The target is a peptidase from Pseudomonas.

Target sequence: MGLNKPEQDLKRDLQGVASDLKWSAVELLRVAERLSQAGNEADAQAVLRMCTVFHADEDRLTAYADEVKAGRIVRGKSG

Starting nanobody, numbered sequentially along the chain: QLQLVESGGGLVQAGGSLRLSCTASGRALYMGWFRQGPGKEREFVALIDVEDGDEYYADSVKGRFTISRDNAKNTLYLQMNSLKSEDTAVYYCAAFPLDSSLNAFTFYWGKGTRVTVSS

Structure prediction before any mutation:
């Protein structure tokens, strides 16, 4: 249940990077929409693929943060 | 093949409130609202991550609009409070499913519902 300080910091860092990736993916969805509206479907598709990568990475980092919270990922050897 | 049906638009006085609804025929990873005002390009309003419920807002609507979803009914909502004349627009429901054949997100749009804010 209780995480030590290094584990709390790790969980927070993983959640922060995941949040940054999700924000970036959301912004890129908006960029892709504008490109598509302007008729540039090739670039819109390229940007949408980037959104897919960021979404997948966000999911993976969130899952790691959940495993830290659950005690399945631990931080050792700090002293 | 994803169908989106909006409702709830209408005429409202400045400072008033309105709630938009959008029923979707299938699943998407992100759903949201865009709007197009008179003589303007379509702009982002709000988005929700369907899986975890995280909400994203344009700066112009933060604190006044709330996006939400009823998973059982596959229905998206936009609660609009403290409405201003600048909010006058056609509001479009949008869905962003992951298309495995493209290995990318795609877009689906409703026909829109008109919101007019009078002063």

All structures and binding effects described here are computed predictions, not experimental measurements.

The first design changes E to K at position 51 of the binder, where the glutamate lies close to the like-charged D59 of the target. Relative to the starting nanobody, it is predicted to bind better. K51 rests against D59 and forms a salt bridge with it, so the likely cause is a repulsion turned into an attraction. Binder R42 also gains a backbone hydrogen bond to target Q37. This design becomes the parent, the best so far and the base for further mutation.

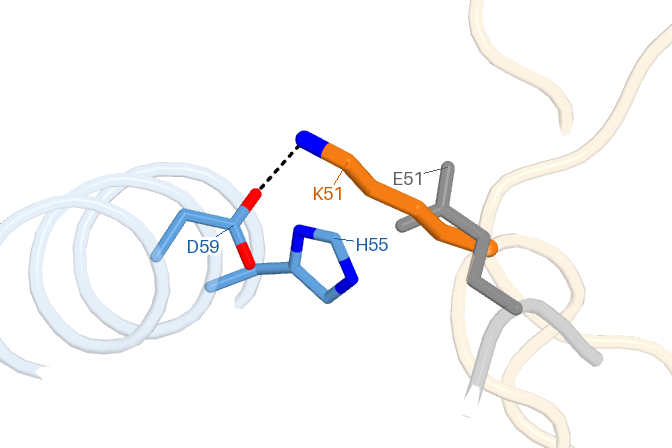
E to K at position 51 beside target H55 and D59, with the old side chain gray, the new one orange and target residues blue. Only one of the repeated predictions is pictured each time, with dashes for its possible hydrogen bonds; the text goes by what most predictions agree on, which may be fewer bonds.

The next design changes L to Y at position 98, where the parent's leucine has no stable contact with the target. The predicted verdict is detrimental, and the parent is kept. Y98 reaches target T52, but the hydrogen bond from binder R42 to target Q37 is lost, as is the packing of binder K51 against target D59. Accommodating the ring may cost more elsewhere than it gains locally.

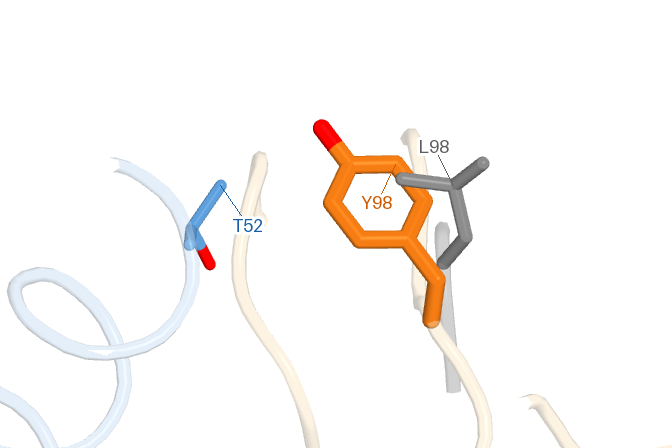
L to Y at position 98, with target T52.

Mutating Y to K at position 30 replaces a ring that lies against target V26, L29 and H55. In the model, this strongly disfavors complex formation. No reliable binding geometry emerges, but a charged amine is plausibly a poor substitute for an aromatic ring on this largely nonpolar patch.

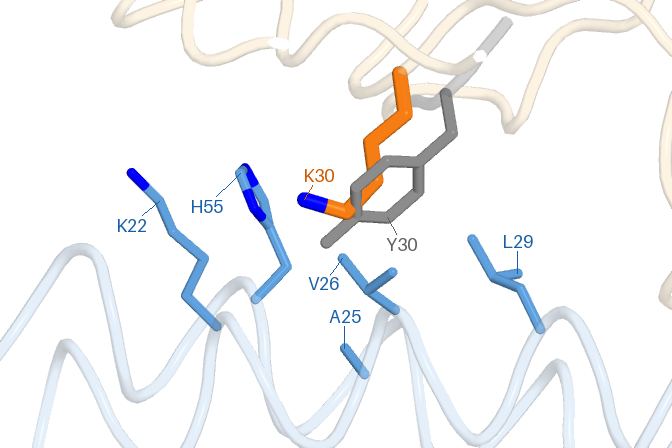
Y to K at position 30, with target K22, A25, V26, L29 and H55.

Another design changes Y to R at position 30, replacing the same ring over target V26, L29 and H55. The prediction suggests much poorer binding, and the nanobody cannot be placed with confidence. Arginine's flat guanidinium group apparently suits the patch no better than lysine's amine, and Y30 stays.

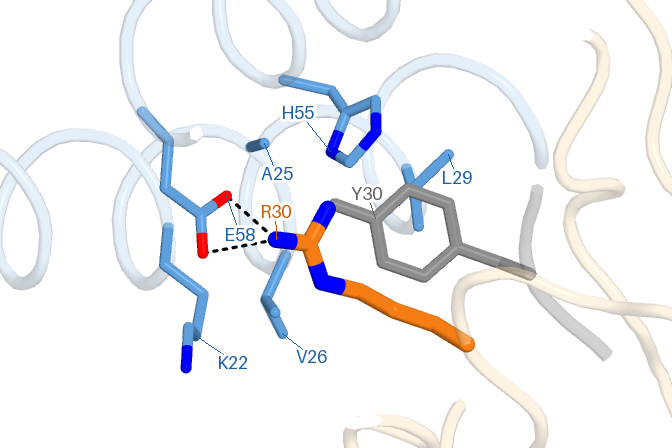
Y to R at position 30, with target residues including V26, L29, H55 and E58.

Two mutations are made together, Y to K at position 56 and F to A at position 105. In the parent, Y56 contacts target K22 and V26, while F105 lies against target L48, R49 and T52. This design is predicted to underperform the parent and is set aside. K56 now meets target W23, A105 only grazes target Q45 and L48, and binder R42 loses its hydrogen bond to target Q37. Reduced aromatic packing is a likely cause, though the two mutations cannot be separated.

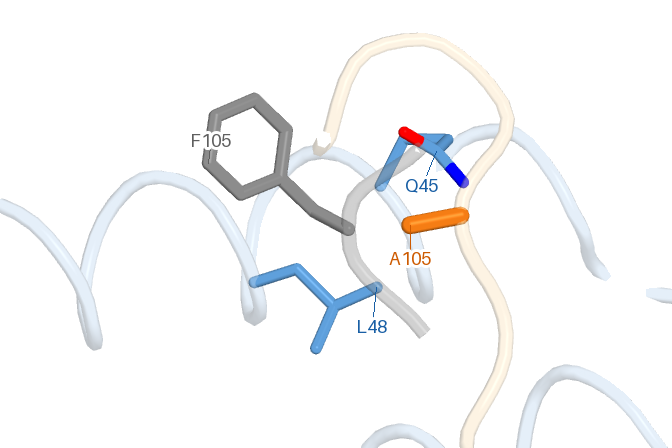
F to A at position 105, with target Q45 and L48 and the parent overlaid on the new pose.

The same two rings, with the same contacts, are next changed from Y to I at position 56 and from F to E at position 105. As modelled, this design engages the target far less strongly than the parent does, and it is not kept. Its placement is uncertain. A carboxylate beside target L48 could be costly to bury, but the loss of binder Y56 may also contribute.

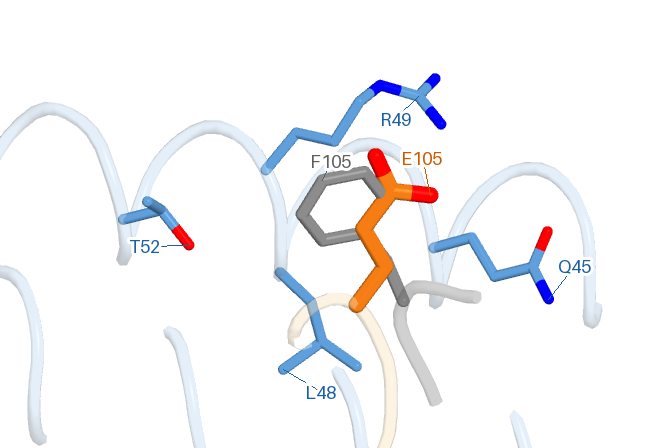
F to E at position 105, with target Q45, L48, R49 and T52.

The next design combines L to I at position 29, F to V at position 96 and S to P at position 100. Binder L29 contacts target T52 and H55, binder F96 contacts target L29, L48 and T52, and binder S100 has no lasting partner. Relative to the parent, this design is predicted to bind better, and it becomes the new parent. I29 keeps the leucine's contacts, V96 only brushes target L29 and L48, and P100 makes no stable contact. Binder L47 and D54 gain packing against target L29 and K22, respectively. A smaller residue at 96 may let the binder settle differently, and proline may stiffen its loop, but no single mutation can be credited.

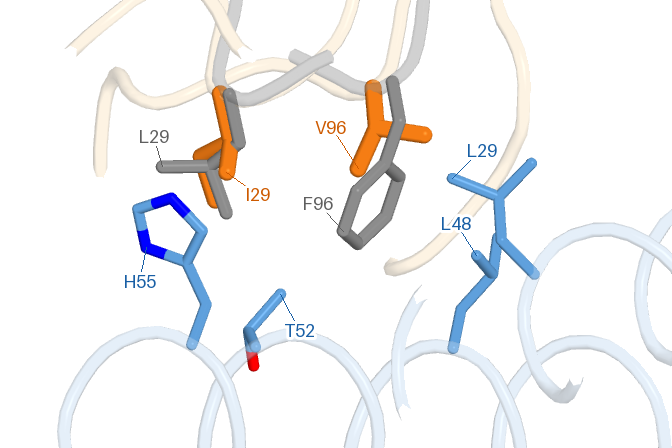
F to V at position 96 and L to I at position 29, with target L29, L48, T52 and H55.

Y to R at position 30 is then paired with F to Y at position 105. In this parent, Y30 touches target L29 and H55, and F105 touches target Q45, L48, R49 and T52. The pair is computed to strongly disfavor complex formation and is dropped. No dependable pose results. Arginine at 30 is already predicted to be highly unfavorable alone, so this design says little about tyrosine at 105.

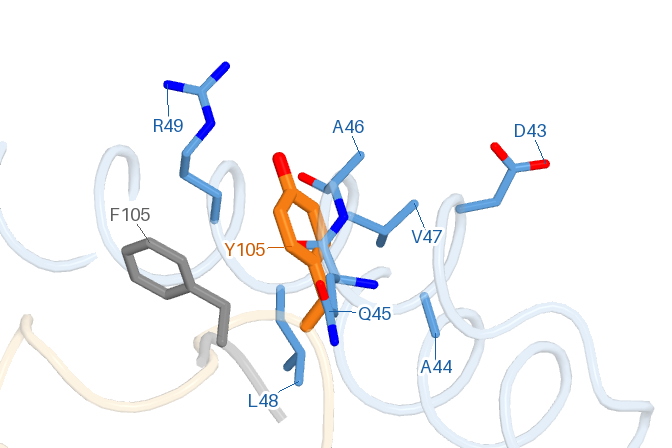
F to Y at position 105, overlaid on the parent's pose, with target D43 through R49.

Another design changes F to G at position 105 and T to R at position 106. F105 spans target Q45, L48, R49 and T52, whereas T106 only skims target E41 and L48. The calculation suggests far poorer binding, so the parent stands. G105 makes marginal contact with target A44, Q45 and L48, and R106 with L48 alone. Glycine removes the ring's packing surface and may loosen the loop, although the arginine could share responsibility.

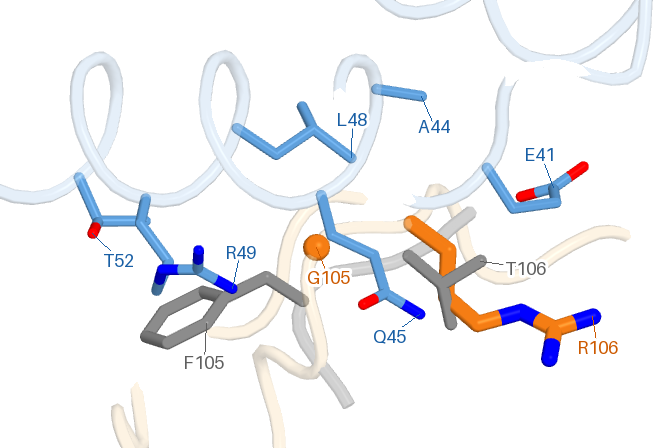
F to G at position 105 and T to R at position 106, with target E41, A44, Q45, L48, R49 and T52.

The mutations A to S at position 28 and V to W at position 50 replace two residues with no persistent target contact. This design is predicted to roughly match the parent and is not carried forward. Neither new side chain engages the target steadily, which may explain why even a bulky tryptophan makes little difference.

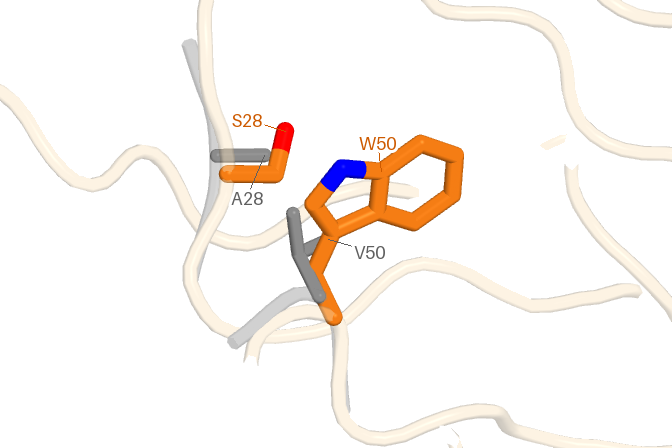
A to S at position 28 and V to W at position 50, with no target residue near enough to draw.

Changing D to Q at position 49 replaces a carboxylate that forms a salt bridge with target K22 and a hydrogen bond with target H55. The design is expected to engage the target far less strongly than the parent does. The model finds no convincing arrangement for the complex. Glutamine can still form hydrogen bonds but is longer and neutral, which suggests that aspartate's charge, its short reach or both matter here.

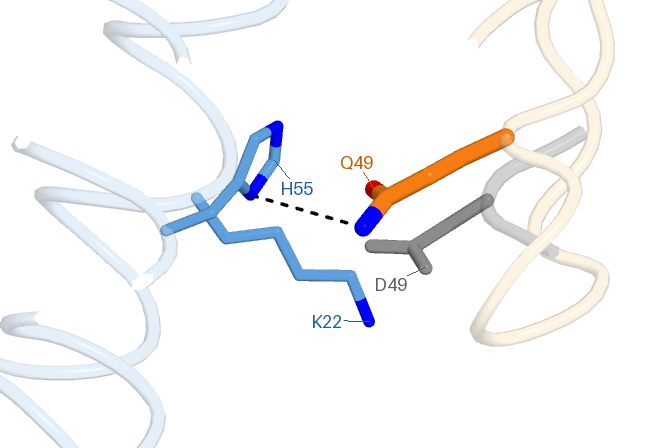
D to Q at position 49, with target K22 and H55.

The following design changes D to P at position 49, again replacing the partner of target K22 and H55. Relative to the parent, it is predicted to bind much worse, and its computed pose is unreliable. Proline offers neither the salt bridge nor the side-chain hydrogen bond and may also distort the backbone. Binder D49 is retained.

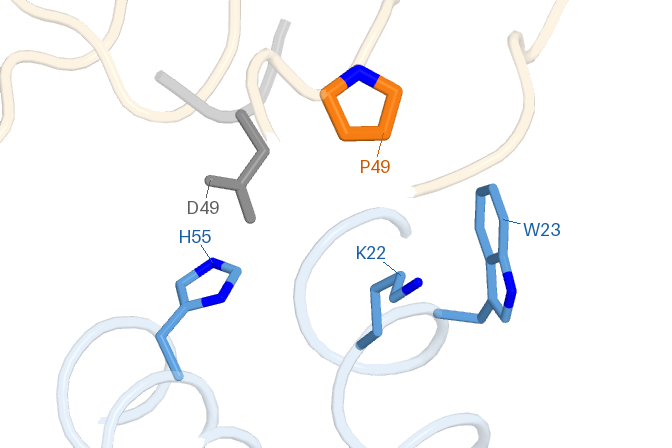
D to P at position 49, with target K22, W23 and H55.

One design combines L to Y at position 47, D to L at position 49 and K to N at position 51. In the parent, L47 lies against target V26 and L29, D49 pairs with target K22 and H55, and K51 bridges to target D59. The predicted verdict is severely detrimental, and none of the mutations is kept. No trustworthy contacts can be assigned. The result fits the other substitutions at 49, though the lost charge at 51 and the added bulk at 47 may also count.

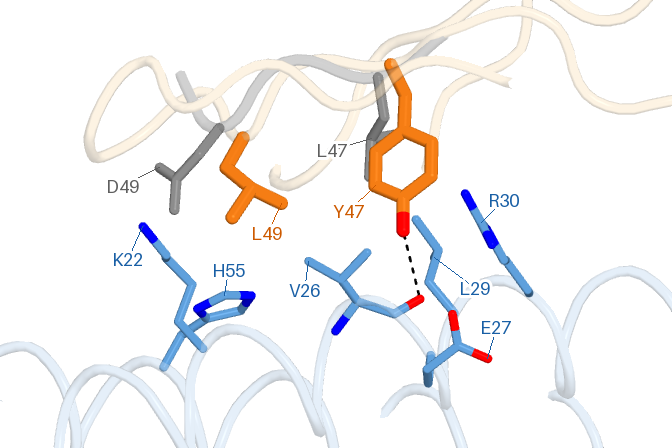
L to Y at position 47 and D to L at position 49, with target residues including K22, V26, L29 and H55.

Next, I to N at position 29 is combined with L to Y at position 98. I29 sits against target T52 and H55, while L98 has no stable contact. In the model, the pair seems to favor complex formation, and this design becomes the parent. N29 only grazes target H55, and Y98 takes up contact with target T52. Binder A104 gains packing against target L48 and R49, binder Y30 trades target H55 for V26, and binder D49 loses its hydrogen bond to H55. Tyrosine at 98 is unfavorable alone in an earlier parent, so its effect may depend on surrounding binder residues such as those at 29 and 96. The individual contributions remain unresolved.

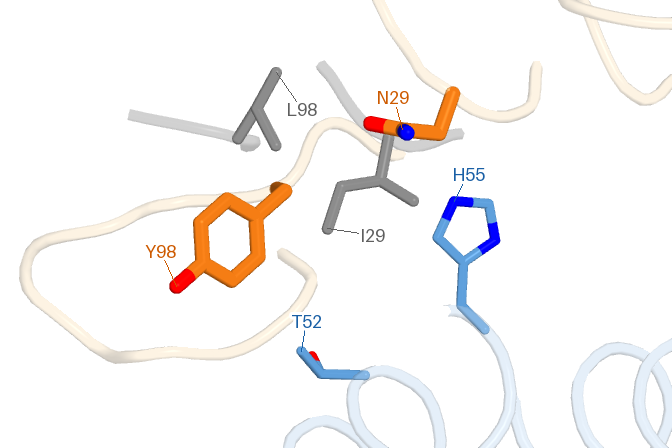
I to N at position 29 and L to Y at position 98, with target T52 and H55.

A further design changes Y to N at position 98 and F to N at position 107. Y98 contacts target T52, and F107 lies across target L29, E33 and L48. This binder is predicted to underperform the parent by a wide margin and is discarded. It has no well-defined pose. Small polar amides presumably cannot cover the surface that the rings did, but the loss cannot be assigned to either position.

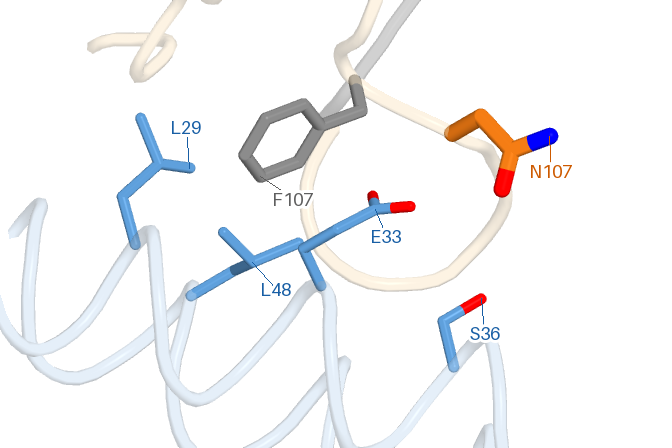
F to N at position 107, with target L29, E33, S36 and L48.

The mutation N to I at position 29 is then made with E to A at position 55. Binder N29 makes only glancing contact with target H55, and binder E55 has no regular partner on the target. As modelled, the design engages the target more strongly than the parent does, and both mutations are kept. I29 fits against target H55 and binder Y56 gains contact with target K22, although binder D49 now lies near the like-charged target E58 and binder F105 loses contact with target L29. Restored nonpolar packing at 29 may help, but an indirect effect of removing the charge at 55 cannot be excluded.

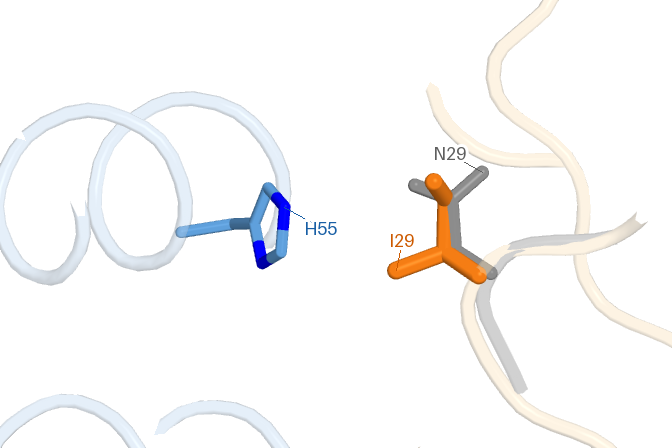
N to I at position 29, with target H55.

This last design is the best overall and is predicted to bind far better than the starting nanobody. It differs from the start in carrying I29, K51, A55, V96, Y98 and P100.

Final sequence: QLQLVESGGGLVQAGGSLRLSCTASGRAIYMGWFRQGPGKEREFVALIDVKDGDAYYADSVKGRFTISRDNAKNTLYLQMNSLKSEDTAVYYCAAVPYDPSLNAFTFYWGKGTRVTVSS

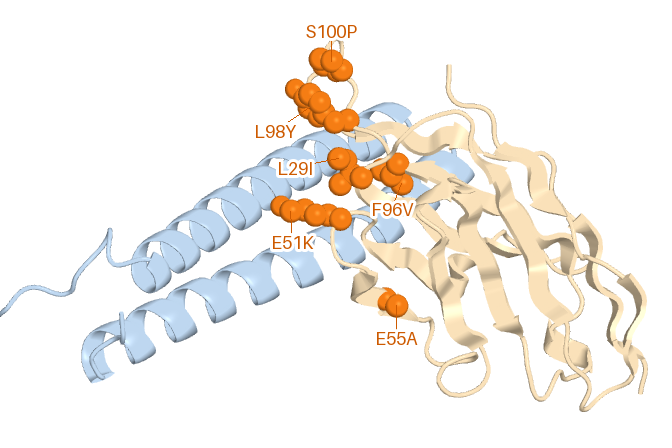
The final complex, with the target pale blue, the binder pale orange and the side chains that differ from the start as orange spheres.

The predictions favor a binder that covers the nonpolar faces of the target's helices with aromatic and aliphatic side chains. In the final model, binder Y30 covers target V26 and L29, and binder Y56 covers target K22, W23 and V26. Binder F105 lies against target C51, T52 and H55, with a backbone hydrogen bond to T52, and binder F107 against target L29, E33 and L48. Of these rings, only Y30 is tested alone. Binder I29 and Y98 add packing at target H55 and T52, respectively, although the tyrosine is favored only in combination with other mutations.

Around this core, the predictions favor complementary charges: aspartate at binder position 49, joined by D52 and D54, facing target K22, and lysine at 51 facing target D59. Binder R42 also pairs with target E33 but is never varied. The predictions argue against a positive charge at 30, a neutral replacement at 49, glutamate at 51, and combinations that exchange the rings at 56, 105 or 107 for small, polar or charged residues.